The target is the bacterial ATP-dependent sacrificial sulfur transferase LarE.

Target sequence: MTAEQKLEALREMIRRLDRVVVAFSGGVDSTFLLKVAVEVLGPERVLAVTADSETYPSSELEEAKRLALQLNVPHQVIETSELAIPGYAENTANRCYFCKKSLFEHLLPIMEEKGYQNVVYGLIADDMSEHRPGTRAAREMGVRAPLQEAGLFKEEIRQLSRELGLPTWNKPSFACLSSRIAYGEQITPEKLTKAA

Starting minibinder sequence: RRFRAYRRRDGRPFYALHEIDGRLALEFYDKNNNPIYYPLPPRSEDEALEILEEIVDEYPELDEYEEDIADDIREYYRRRR

Backbone model:
């Protein structure tokens, strides 16, 4: 399928979701997903939610706010703490799974309280390996991954983002601050500040 | 930019209007004290006031401030004429 055919499949998929909460980080994938969601559903059926945590730089939060406003989408910011997750600071190979599970645990109540039908997250076709913690967490919690379901790869998302006029099309991929700390080394607030 | 804010006991505003790059957004807090930034498309004062009514329908905690928010919206458009 061409990138354009995948985009049309994505639009149809989103149309059937009706009202969505979008996990929004301001990265390439989440911004593309948000743009298509608001284009298809309208701003009254989309809520962008950003989790502000110890591992999320303040500069990324401010950019996420600007992007959501530019895209004409209501945007909610919630405070979360990854360091409060049991086992997170031990920095094992399961760190990212715990992170994604916790994120979805915060988003699902928002969906239910406001009468939204689905939480969607910007997992992509490149992430289809069973080793990817985000794919596992999303499946377990019933979170939809429309970009992955449409078979969109990173290169195709960047191409379509550029064609849609999104400023994020060439933005470097962002890894959380914890990814800068070696596995097995304990994650502390001091190390996160230094890694920033 | 902020145009107006009233402060809660925890220092957070009850609401604020922001203008960023010619775009208007209403900041407010839901019943769980989470901030929401709701865009107000700037083309028409009437359209912005209609959207405010929809916001208050969805977030009834704003009901008490609806007239104040509406006045701030009218002030914004008045100053642009």

All structures and outcomes here are computational predictions, and none has been checked by experiment.

## Variant 1

What do the binder replacements N34D, P35T and P41I do? Asn34 rests against target Gln76 and Ile78, Pro35 meets target Val77 through both packing and a backbone hydrogen bond, and Pro41 has no lasting contact.

The variant comes out far behind in the prediction, so the starting design remains the running best. Asp34 adds a hydrogen bond to target Gln76, but Thr35 keeps only the backbone bond. Losing the proline's packing may contribute.

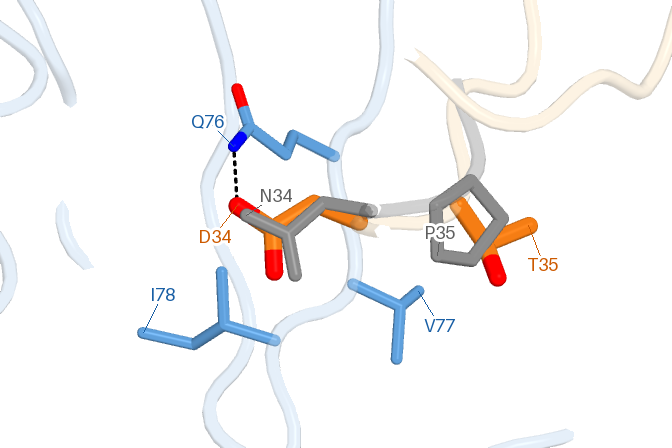
N34D and P35T near target Gln76, Val77 and Ile78, with old side chains gray, new ones orange and target residues blue. In every panel, a dashed line is a polar contact in that particular model; the text follows the consensus of the predictions, so the two can differ.

## Variant 2

How does the binder fare with N32D, P35A and E58D? Asn32 grazes target Glu113, Pro35 sits on target Val77, and Glu58 forms a salt bridge with target Arg19.

The combination is predicted to be deleterious. Asp32 brings a like charge near target Glu113, Ala35 gives up the packing, and the shorter Asp58 loses the salt bridge. Any of these could cost something.

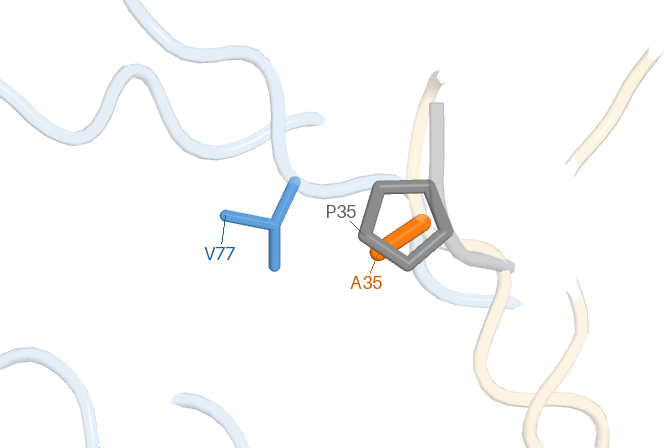
P35A beside target Val77.

## Variant 3

Do R23Y, K31R and N34S make a difference? Binder Arg23 lies against target Leu69 and Gln70, Lys31 pairs with target Glu113, and Asn34 touches target Gln76 and Ile78.

They are predicted to be neutral and are not kept. Tyr23 covers the same residues and Arg31 preserves the salt bridge, though Ser34 loses target Ile78. Largely conserved contacts probably explain the tolerance.

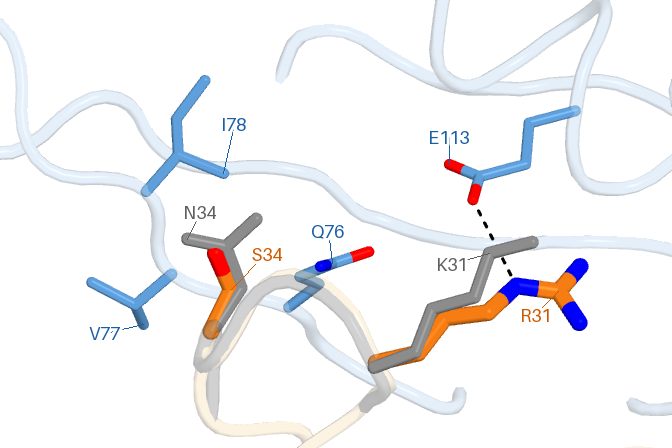
N34S and K31R with target Gln76, Val77, Ile78 and Glu113.

## Variant 4

What follows from Y37Q and Y59V? Tyr37, in the binder's fourth strand, leans on target Lys65 and Val77 and bonds backbone to backbone with target His75. Loop residue Tyr59 touches target Lys114.

This variant is predicted to bind much more weakly, and it cannot be placed reliably on the target. Removing both aromatic rings may take away too much packing surface.

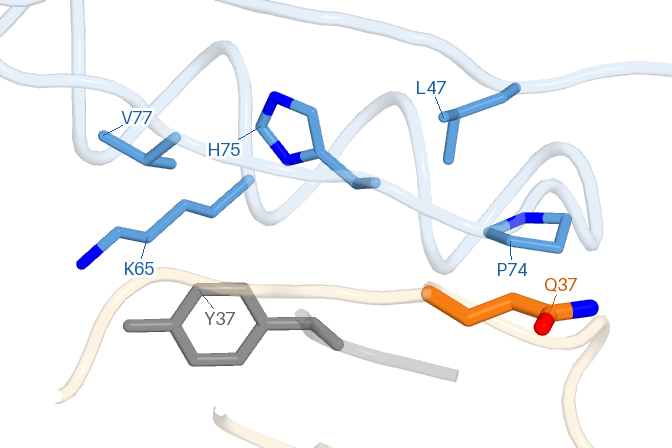
Y37Q, laid onto the earlier design's pose, near target Lys65, His75 and Val77.

## Variant 5

In the binder, Asp30 hydrogen-bonds to target Gln76 and Pro35 presses on target Val77. What happens with D30L and P35T?

The pair comes out behind in the prediction. Leu30, whose side chain cannot hydrogen-bond, only brushes target Gln76, and Thr35 retains the backbone bond without the packing. Both losses plausibly loosen the hold on the target's strand.

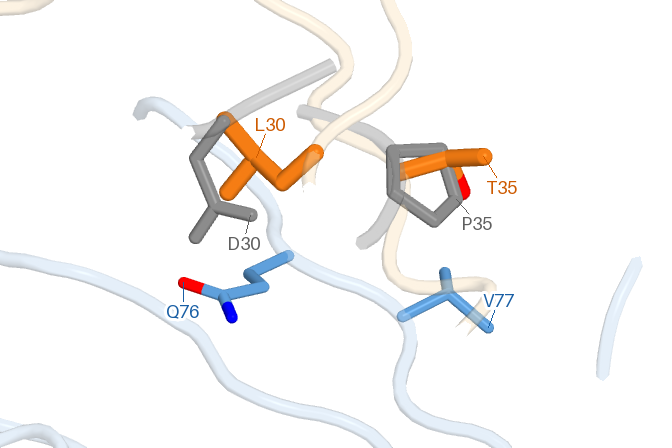
P35T and D30L beside target Gln76 and Val77.

## Variant 6

What about D30A, I36F and P39A? Binder Asp30 and Ile36 both contact target Gln76, while Pro39 nestles against the target loop of Asn72, Val73 and Pro74.

These replacements are predicted to be very harmful, leaving no dependable model of the complex. Alanine may be too small to fill the proline's place, or phenylalanine too bulky for the isoleucine's.

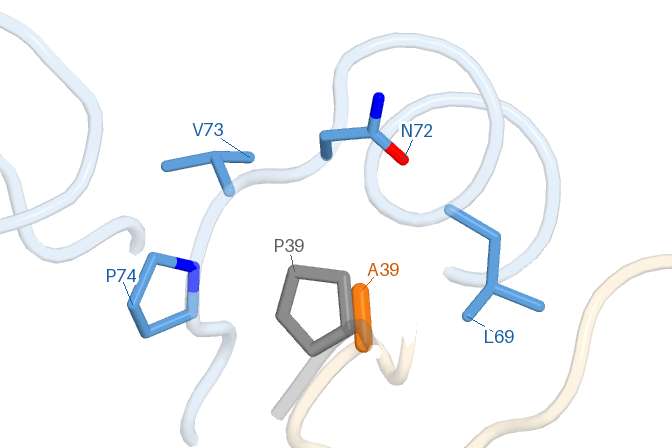
P39A with target Leu69, Asn72, Val73 and Pro74.

## Variant 7

Where do I20F, P35N and Y37F lead? Binder Ile20 touches target Leu69, Pro35 and Tyr37 share target Val77, and Tyr37 also reaches target Lys65.

The prediction puts this variant far behind. Phe20 contacts target Arg66 instead of Leu69, and neither Asn35 nor Phe37 packs against target Val77. The backbone bonds survive, suggesting that strand pairing needs hydrophobic packing alongside it.

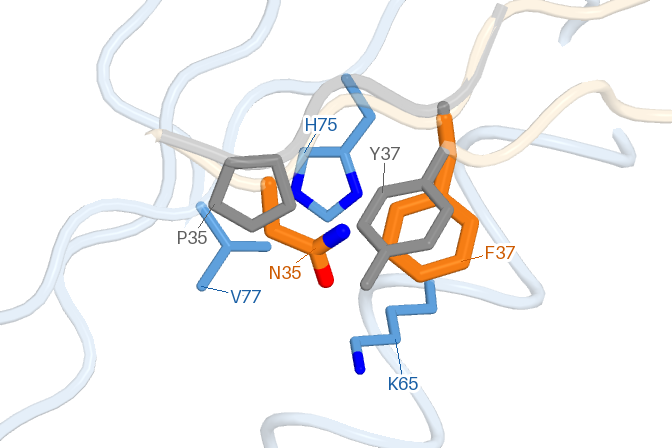
Y37F and P35N near target Lys65, His75 and Val77.

## Variant 8

Binder Asp21 makes a salt bridge from its loop to target Arg66, while Asn34 and Pro35 lie along target Gln76 to Ile78. How do D21W, N34V and P35H fare?

Much weaker binding is predicted, with no trustworthy placement of the binder. Removing the charge and the proline ring may both matter, but there are no contacts to confirm it.

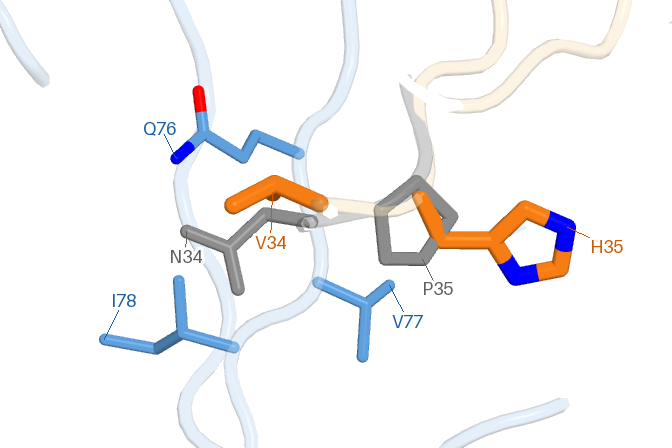
P35H and N34V with target Gln76, Val77 and Ile78.

## Variant 9

What is the effect of I20Q, A25S and I36K? Binder Ile20 and Ala25 meet Leu69 on a target helix, and Ile36 rests on target Gln76.

The set is predicted to be strongly deleterious, and the binder's position becomes uncertain. Each replacement makes a nonpolar contact residue polar, which could disturb either the interface or the binder's own sheet.

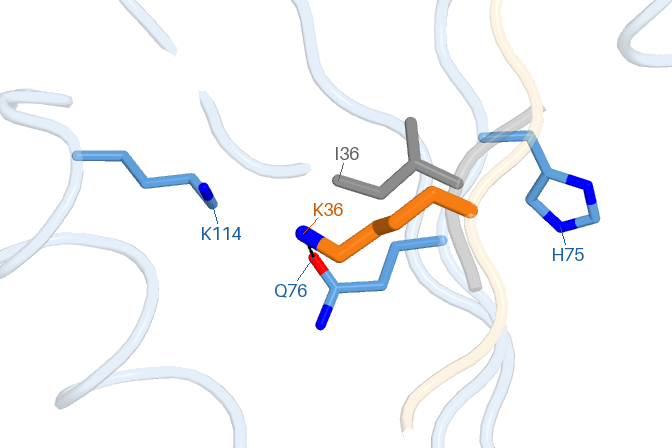
I36K near target His75, Gln76 and Lys114.

## Variant 10

How do two tyrosines, D30Y and P35Y, compare with binder Asp30, which bonds to target Gln76, and Pro35, which sits on target Val77?

They come out behind in the prediction. Tyr30 hydrogen-bonds to target Glu113 instead, and Tyr35 keeps just the backbone bond. A larger ring apparently cannot reproduce the proline's fit.

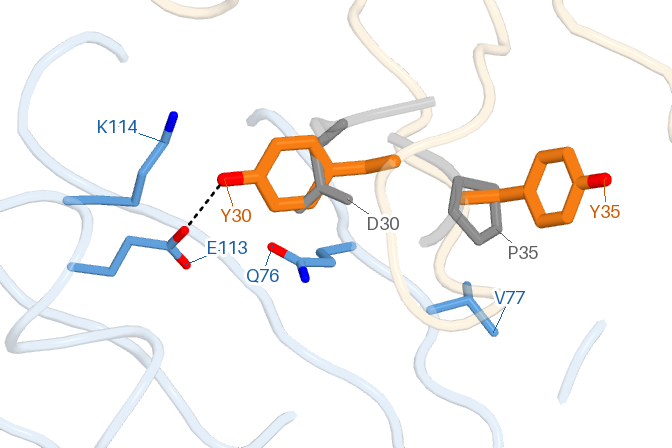
P35Y and D30Y with target Gln76, Val77, Glu113 and Lys114.

## Variant 11

What if R23A accompanies P35T? Binder Arg23 covers target Leu69 and Gln70, and Pro35 covers target Val77.

The result is predicted to be very harmful, and no convincing bound arrangement emerges. Shortening residue 23 may weaken the hold on the target's helix just as P35T weakens that on its strand.

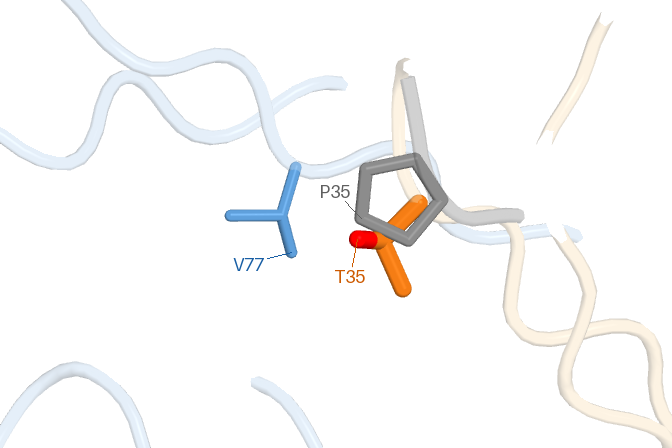
P35T beside target Val77.

## Variant 12

Binder Lys31 pairs with target Glu113, and Pro35 lies against target Val77. What do K31R and P35K bring?

This variant falls far behind in the prediction. Arg31 maintains the salt bridge, while Lys35 loses the packing. Since K31R was part of a neutral variant earlier, the proline replacement is the likelier cause.

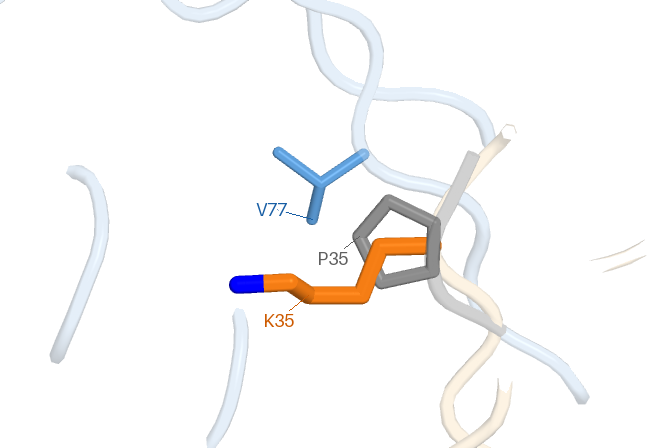
P35K beside target Val77.

## Variant 13

How does the binder respond to I36Q, Y38Q and P41S? Ile36 touches target Gln76, Tyr38 leans on target Pro74, and Pro41 has no steady partner.

It is predicted to bind much more weakly. Both glutamines keep those contacts, and Gln36 even adds a hydrogen bond to target Gln76, though binder Asp30 loses its own. The contacts explain little here, although reduced hydrophobic surface may contribute.

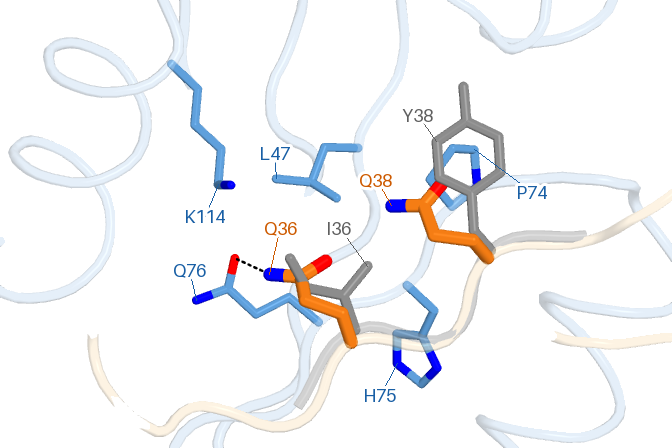
I36Q and Y38Q near target Pro74, His75 and Gln76.

## Variant 14

What comes of R23L and A25Q in the binder's third strand? Arg23 and Ala25 both touch target Leu69, and Arg23 also meets target Gln70.

The pair comes out ahead in the prediction and is carried forward in a new running best. Leu23 and Gln25 keep the same partners. Leucine may suit the nonpolar target Leu69 better, and glutamine may offer it more surface, but neither replacement is tested alone.

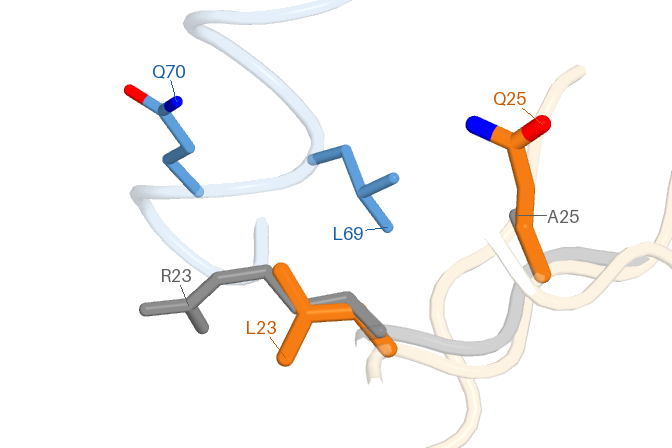
R23L and A25Q with target Leu69 and Gln70.

## Variant 15

What do Y37W and E58M do to this running best? Here binder Tyr37 hydrogen-bonds to target Lys65 on top of its earlier contacts, and Glu58 engages target Arg19 and Lys114.

They are predicted to be harmful and are dropped. Trp37 preserves the packing and backbone bond but lacks the hydrogen bond to target Lys65, while uncharged Met58 cannot pair with target Arg19. Either polar loss could be responsible, as could reduced packing by binder Leu23 and Gln25.

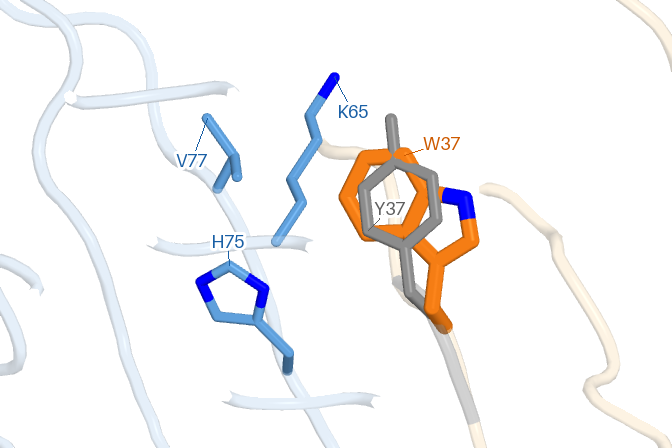
Y37W near target Lys65, His75 and Val77.

## Variant 16

Binder Asp30 hydrogen-bonds to target Gln76, Asn34 rests on target Gln76 and Ile78, and Pro42 makes no stable contact. How do D30N, N34D and P42A turn out?

This variant is predicted to bind more tightly and becomes the running best. Asp34 takes over the bond to target Gln76, which Asn30 hardly reaches. Elsewhere, binder Asn32 bonds to target Glu113, Pro41 meets target Asn72, and Glu58 forms a salt bridge with target Lys114. The gain may be shared among these adjustments; N34D also appeared in variant 1, so it guarantees nothing.

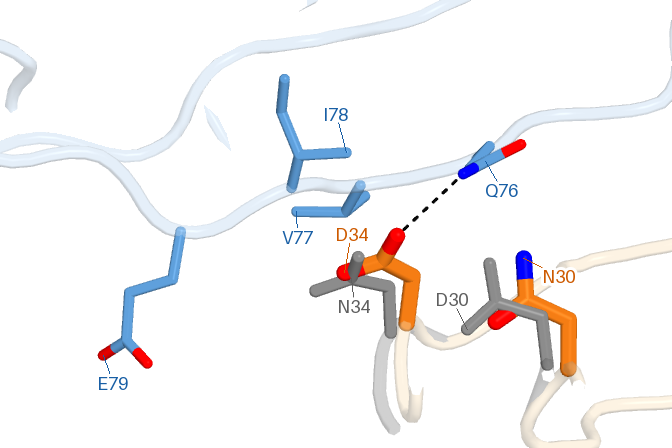
N34D and D30N with target Gln76, Val77 and Ile78.

## Variant 17

What results from N30A, Y37K and P39K? Binder Asn30 skims target Gln76, Tyr37 engages target Lys65, His75 and Val77, and Pro39 fits against target Leu69 and Asn72 to Pro74.

The prediction is strongly unfavorable, and the binder finds no reliable position. Flexible, charged lysines are probably poor substitutes for rings on this largely nonpolar patch, and target Lys65 may repel them.

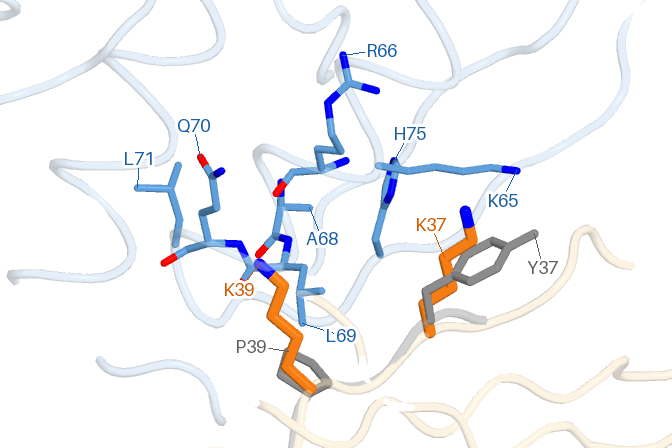
Y37K and P39K, laid onto the earlier design's pose, near target Lys65, Leu69 and His75.

## Variant 18

How do D34W, Y37L and Y59H perform? In the binder, Asp34, Tyr37 and Tyr59 hydrogen-bond to target Gln76, Lys65 and Lys114, respectively.

The variant comes out far behind in the prediction and is not kept. Those bonds all disappear: Trp34 touches only target Ile78, Leu37 loses target Val77, and His59 scarcely reaches target Lys114. The combined losses likely account for the drop.

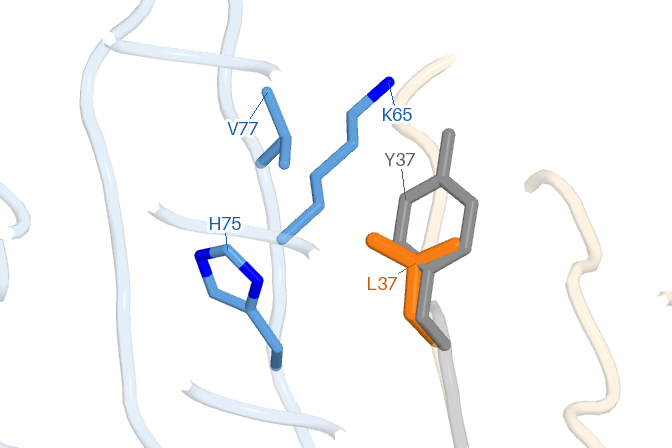
Y37L near target Lys65, His75 and Val77.

## What the predictions favor

The best design overall is variant 16, which carries R23L, A25Q, D30N, N34D and P42A and comes out far ahead of the start in the prediction.

Its sequence: RRFRAYRRRDGRPFYALHEIDGLLQLEFYNKNNDPIYYPLPARSEDEALEILEEIVDEYPELDEYEEDIADDIREYYRRRR

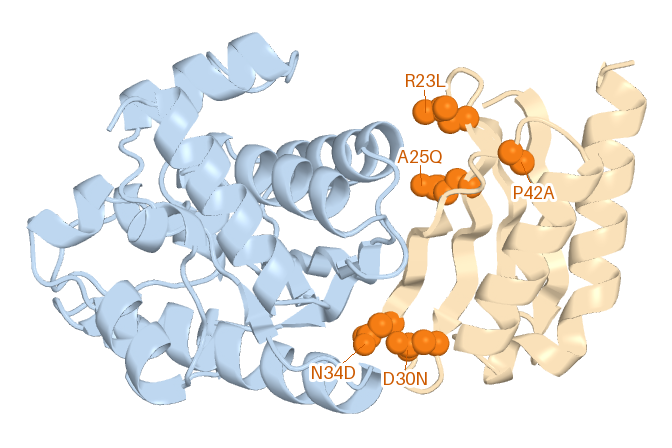
The final complex, with the target pale blue, the binder pale orange and side chains that differ from the start as orange spheres.

In this confidently modelled interface, the binder's fourth strand pairs with the backbone of target His75 and Val77. The predictions favor proline at binder position 35 against target Val77, tyrosine at 37 to combine packing with a hydrogen bond to target Lys65, and proline at 39 against the target's Asn72 to Pro74 loop. Between them, they favor the hydrophobic surfaces of binder Ile36 and Tyr38.

Around that strand, they favor binder Ile20, Leu23 and Gln25 gathered on target Leu69, and Asp34 bonding to target Gln76 with Asn30 nearby. Polar partners complete the site: binder Lys31 and Asn32 for target Glu113, and binder Glu58 and Tyr59 for target Lys114.

The predictions argue against replacing any of binder residues 35 to 39, since every variant that does so falls behind, even when the backbone bonds persist. They also suggest avoiding an acidic residue beside target Glu113 and any thinning of the nonpolar cover on target Leu69. Because replacements always come in groups, each preference for a single position remains an inference.